Biochemist: What is the target, and where is its site?

Structural biologist: It is a HemN C-terminal domain-containing protein from Oscillospiraceae, possibly just one domain. The site is largely helical, with aliphatic side chains beside acidic ones and a neighbouring strand.

Biochemist: Our binder is a nanobody, numbered sequentially along the chain.

Target: MSLTMLEEKTCSVFDIINSYNGITIEELIDNLNSKYADSFFFNAHVTLDDLIETNVLIGRLKIDNGCIFITERGKQYLNTLK

Starting binder: EVQLVESGGGLVQAGGSLRLSCAASGFTISKYSMYWYRQAPGKEREWVAAISDGGITAYADSVKGRFTISRDNSKNTVYLQMNSLKPEDTAVYYCNVLIRPGPYRYATYWGQGTQVTVSS

Here is the predicted structure of the unmutated complex.
């Protein structure tokens, strides 16, 4: 039990995305705000935008037609964090 | 108008090589990560490779060691060098960019694709 803060944030975001077959950024933000205090996601040096873009870069997420999808590579990574 | 135009696809025998090009217009690639995806018949489009604005590369496990993504910002072009090609590499290959017009705003653009067919 020693996830970094970045890993905890990533796990939270990926869990939400994984529960949808495509989620808009607005829906993702709404889900995060209902579950977490703003300080968990919005006061850090790693923004939600940064987290999404980094994970798109390395193939864990995909954005298409305004929706964010978790890929099989992303699901495999999520499983290593649980 | 953002446009991405892929070229360099074709028919090649297993073990062969191809070099794909993606010519971009309507934006400068220097500020963005650029991506290659592919779609085989009957399958979902899958991520193949990416290169960040700073030149950091990432690859799908299935292509690591065989494919190399590169960029030439002066030509506004991204390349995918594909070596040791296998029949399972047969797909339409797409160039892609993610542009951020503002916070929490994402615009994705795709090229028309270029067909790669690897015969056994």

Structural biologist: All structures and binding changes here are computed, with no measurement to confirm them.

Biochemist: In CDR3, T108 rests against target I63. Is T108->A beneficial, detrimental or neutral?

Structural biologist: Detrimental, in the prediction. Alanine only grazes target I63 and D64, probably being too short to pack there.

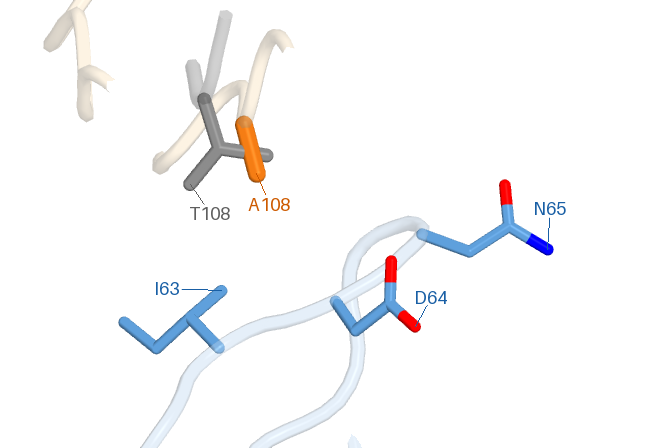
T108->A beside target I63, D64 and N65, with the old side chain gray, the new one orange and target residues blue. Throughout, dashed lines are the polar contacts of just the one model drawn; some don't hold up in repeat predictions, and the text doesn't count them.

Biochemist: In CDR1, Y35 lies on target V56 and L57. Should I prioritize Y35->I?

Structural biologist: No particular reason; predicted binding is about unchanged, so the parent sequence stays. Isoleucine hardly reaches either residue, but binder W47 gains a hydrogen bond to the target L57 backbone and binder L98 meets V56, perhaps offsetting this and other losses.

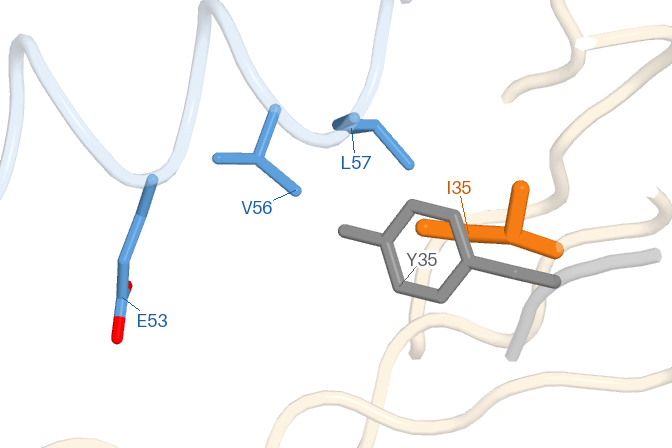
Y35->I near target E53, V56 and L57.

Biochemist: In CDR3, R100 forms salt bridges with target D49 and E53, while T108 touches I63. Do R100->S and T108->L push affinity up or down?

Structural biologist: Far down, as modelled, with no reliable binding pose. Serine cannot make those salt bridges, a likely cause, though leucine may contribute.

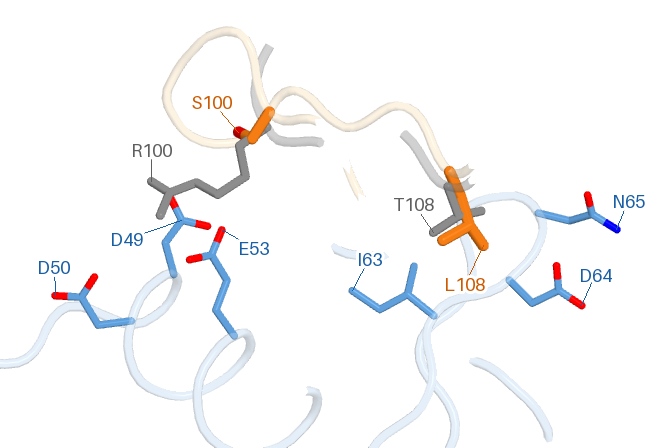
R100->S and T108->L overlaid on the parent pose, near target D49, E53 and I63.

Biochemist: Y104, also in CDR3, packs against target I25, I29, L48 and D49, with a backbone hydrogen bond to D49. Categorise Y104->R with R100->E, at the salt-bridging position.

Structural biologist: Strongly affinity-reducing, by prediction, and the mutant finds no dependable placement. Glutamate would face the target's acids, so repulsion is plausible, but the mutations aren't separated.

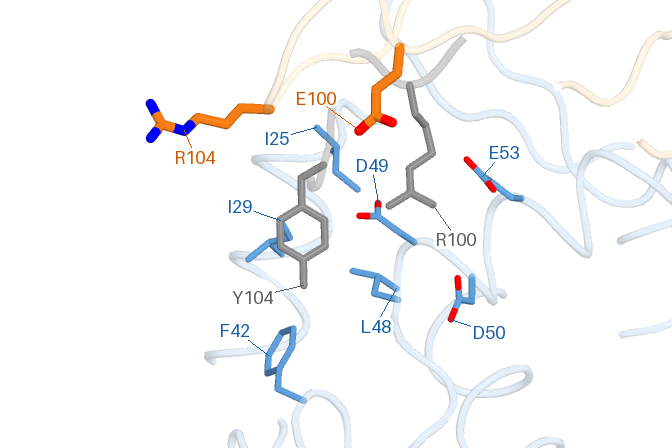
Y104->R and R100->E overlaid on the parent pose, near target I25, I29, D49 and E53.

Biochemist: In CDR2, Y59 just brushes target R73. What label fits Y59->T with R100->S, at the arginine facing D49 and E53?

Structural biologist: Highly detrimental, computationally, with the pose unresolved. Both mutants carrying R100->S fall sharply, which points toward the lost arginine without isolating it.

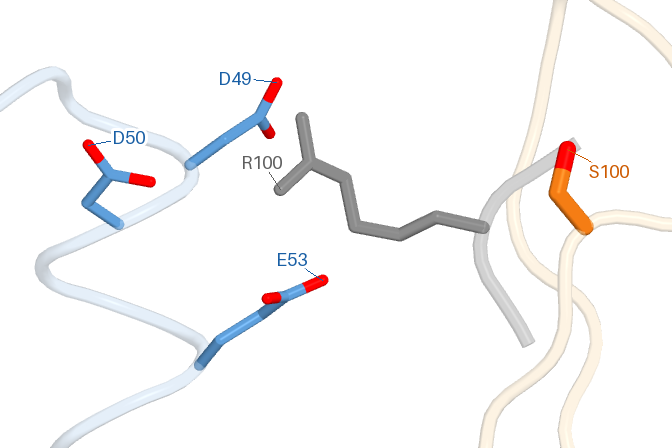
R100->S overlaid on the parent pose, near target D49, D50 and E53.

Biochemist: In CDR2, S52 touches target L57, and Y104 covers target I25 and I29. Should I prioritize S52->A with Y104->K?

Structural biologist: No, deprioritize it; expected binding falls steeply and no convincing pose emerges. Lysine may replace the ring poorly on those isoleucines, though alanine's share is unknown.

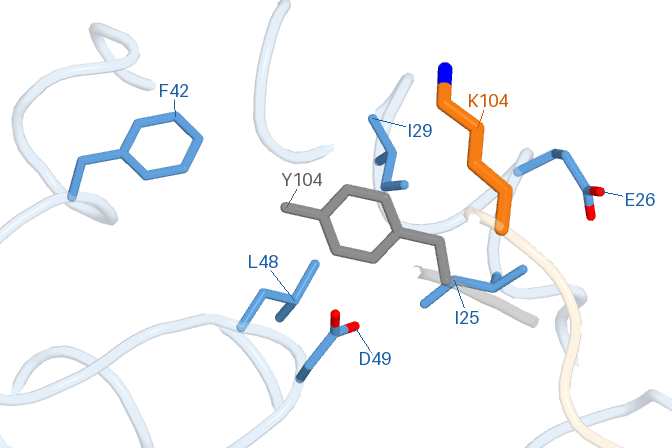
Y104->K near target I25, I29, L48 and D49.

Biochemist: In CDR3, Y106 contacts target I25, I52 and I63 and hydrogen-bonds to D49. Which way does Y106->I move affinity, paired with Y59->L at the edge of target R73?

Structural biologist: Sharply down, the prediction says, leaving the binding mode uncertain. A short branched side chain may not span the target's three isoleucines, but either mutation could matter.

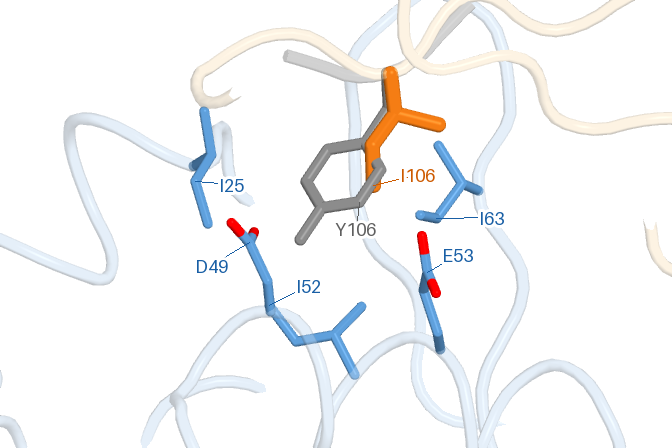
Y106->I overlaid on the parent pose, near target I25, D49, I52 and I63.

Biochemist: Categorise Y35->V with Y104->R, replacing the tyrosines on the target's V56/L57 and I25/I29 patches.

Structural biologist: Predicted affinity-reducing. Valine scarcely reaches target L57. Arginine keeps the backbone bond to target D49 and packs on I29 and F42, but leaves I25 and L48. Thinner hydrophobic coverage may explain it.

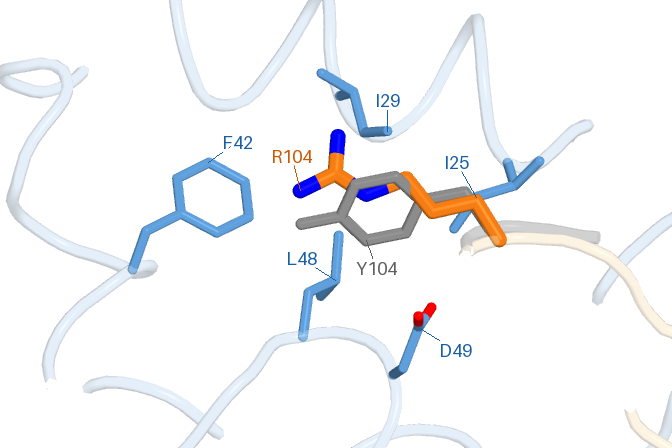
Y104->R near target I25, I29, F42, L48 and D49.

Biochemist: In CDR2, T57 has no lasting target contact. How would you label T57->K with Y104->H, on the I25/I29 patch?

Structural biologist: Beneficial, as computed, and this becomes the parent sequence. Histidine still packs on target I25, I29 and D49, keeps the backbone bond and adds another hydrogen bond to D49. A polar ring seems suited to this boundary between oily and acidic surface. Binder K57 makes no steady contact, though its contribution can't be excluded.

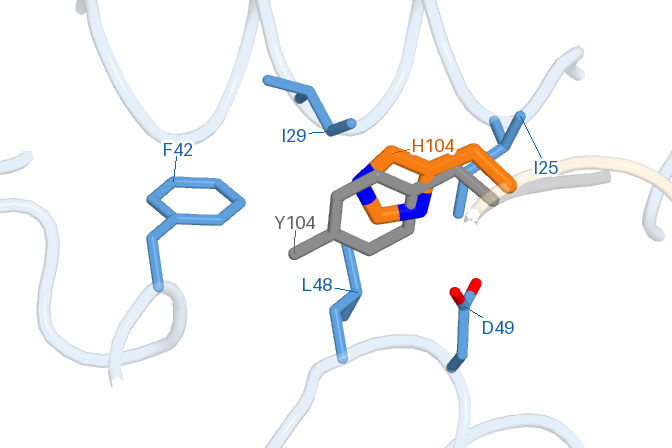
Y104->H near target I25, I29, L48 and D49.

Biochemist: Y106 now touches target I25 and I63 and hydrogen-bonds to D49. Is Y106->F worth prioritizing?

Structural biologist: Yes; predicted binding rises, and it joins the parent sequence. Phenylalanine gives up the hydrogen bond and packs on target D49, I52 and I63. This mostly nonpolar spot apparently prefers a plain ring, perhaps because binder H104 already bonds to D49.

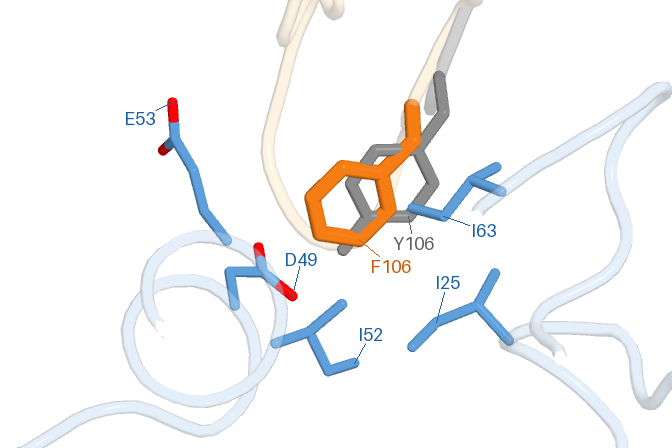
Y106->F near target I25, D49, I52 and I63.

Biochemist: In CDR2, binder A58 only skims target L57, and CDR3's R105 has no stable contact. What is your opinion of A58->Y with R105->K: affinity up or down?

Structural biologist: Up, in the model, and both carry forward. Tyrosine lies across target L57 and I58, and binder R45 gains a backbone hydrogen bond to target K62. Lysine makes no steady contact, so added hydrophobic coverage is the likelier cause, though it isn't isolated.

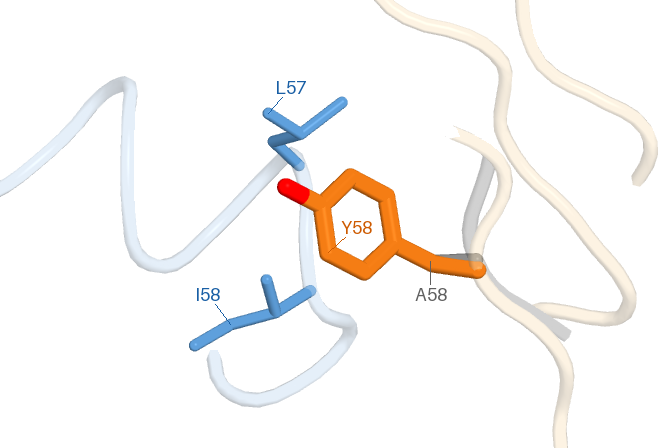
A58->Y near target L57 and I58.

Biochemist: Y35 packs on target V56 and L57, now also hydrogen-bonding to the L57 backbone, and T108 meets I63. Categorise Y35->H with T108->K.

Structural biologist: Severely affinity-reducing, by prediction, with no trustworthy pose. Histidine may fall short of that backbone, and lysine brings charge against an isoleucine; either could be responsible.

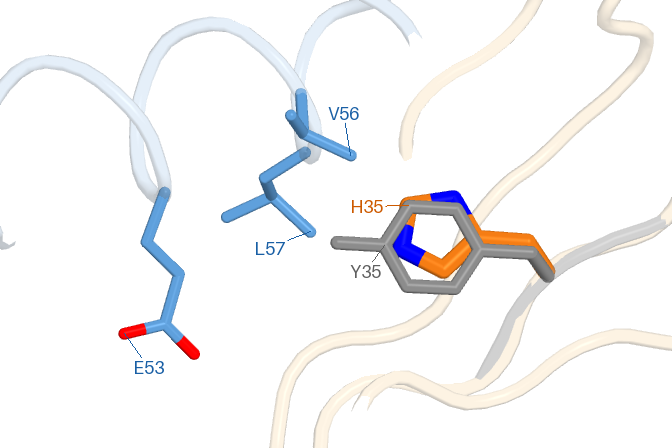
Y35->H overlaid on the parent pose, near target E53, V56 and L57.

Biochemist: Binder Y58 covers target L57 and I58, and F106 sits among target I25, D49, I52 and I63. Choose a label for Y58->E with F106->V.

Structural biologist: Very detrimental, as modelled; the mutant has no settled placement. Two rings leave hydrophobic patches at once, presumably costing packing at both.

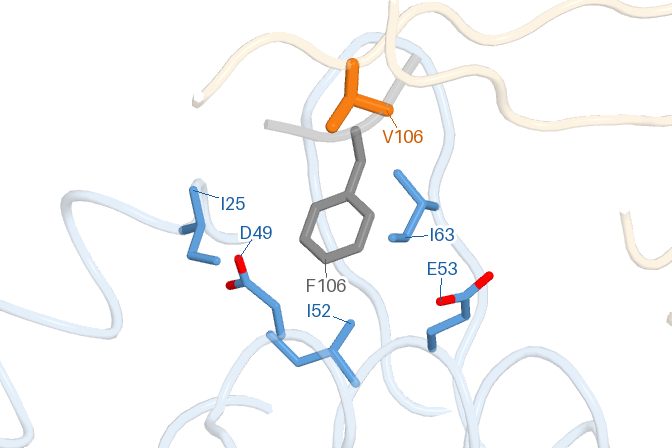
F106->V overlaid on the parent pose, near target I25, D49, I52 and I63.

Biochemist: G102 in CDR3 lightly touches target D49. Should I prioritize G102->R with Y35->R, at the tyrosine on target V56 and L57?

Structural biologist: No; computed binding drops greatly. Binder R35 keeps V56 but loses L57 and its hydrogen bond, while R102 finds no steady partner. Contacts shift elsewhere, and the binder D61 salt bridge to target R73 disappears. Charge may suit the aliphatic patch poorly, or the loop may need glycine's flexibility.

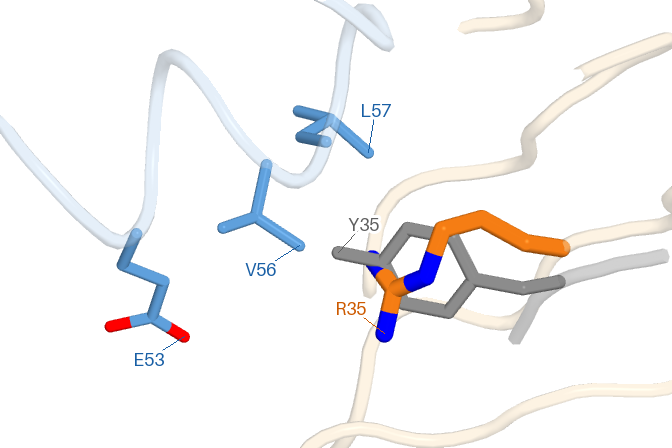
Y35->R near target E53, V56 and L57.

Biochemist: R100 now packs on target D49 and salt-bridges to D50 and E53. Does R100->D raise or lower affinity?

Structural biologist: It lowers predicted affinity greatly, and no credible pose remains. This single mutation shows that the position matters, probably because aspartate replaces attraction to the acidic cluster with repulsion.

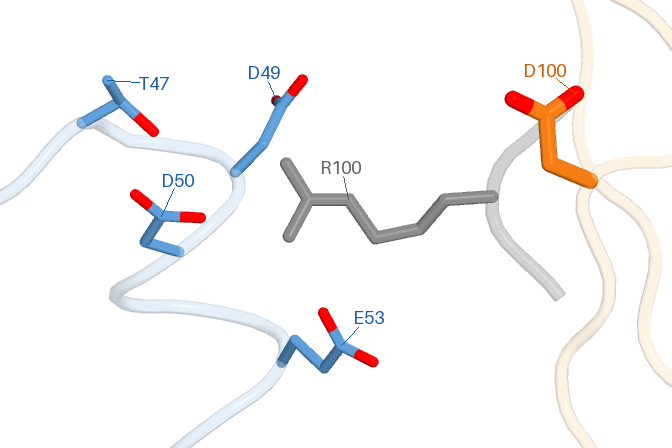
R100->D overlaid on the parent pose, near target D49, D50 and E53.

Biochemist: Categorise Y58->E alone, replacing the ring on target L57 and I58.

Structural biologist: Affinity-reducing, in the prediction. Glutamate keeps target I58 but loses L57, and binder R45 loses its bond to target K62. A carboxylate probably covers this patch poorly. The drop is milder than with F106->V included, suggesting that valine adds its own cost.

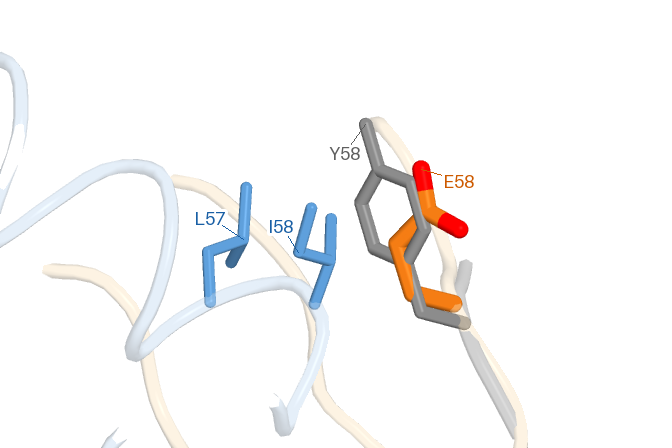
Y58->E near target L57 and I58.

Biochemist: Which design comes out best overall?

Structural biologist: The one carrying T57->K, A58->Y, Y104->H, R105->K and Y106->F. It is predicted to bind far better than the start, with a confidently modelled interface.

Final binder: EVQLVESGGGLVQAGGSLRLSCAASGFTISKYSMYWYRQAPGKEREWVAAISDGGIKYYADSVKGRFTISRDNSKNTVYLQMNSLKPEDTAVYYCNVLIRPGPHKFATYWGQGTQVTVSS

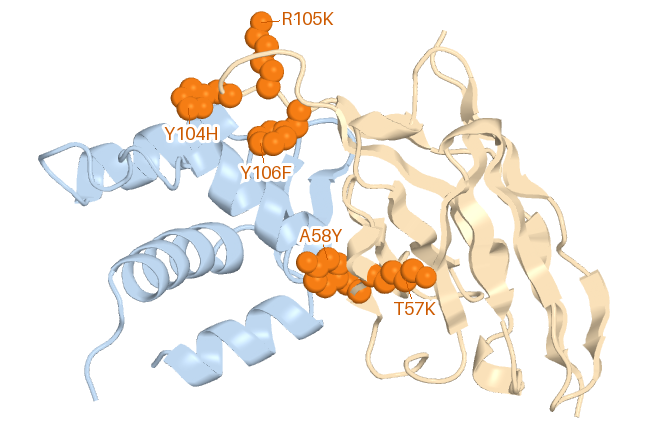
The whole final complex, with the target pale blue, the binder pale orange and side chains differing from the start as orange spheres.

Biochemist: So what does this target want from a binder?

Structural biologist: The predictions favor arginine at binder position 100 against target D49, D50 and E53, histidine at 104 linking D49 with I25 and I29, and phenylalanine at 106 among I25, I52 and I63. They favor tyrosine at binder 58 over target L57 and I58, and threonine over alanine at 108. Binder 35 accepts tyrosine or, in the starting background, isoleucine. Framework residues complete the modelled interface: binder W47 on target I58, E44 pairing with K62, D61 with R73, and W110 bonding to D64.

The predictions argue against acids at binder 100 or 58. On evidence from paired mutations only, they also discourage serine at 100, small branched residues at 106, long cations at 104, and histidine or arginine at 35.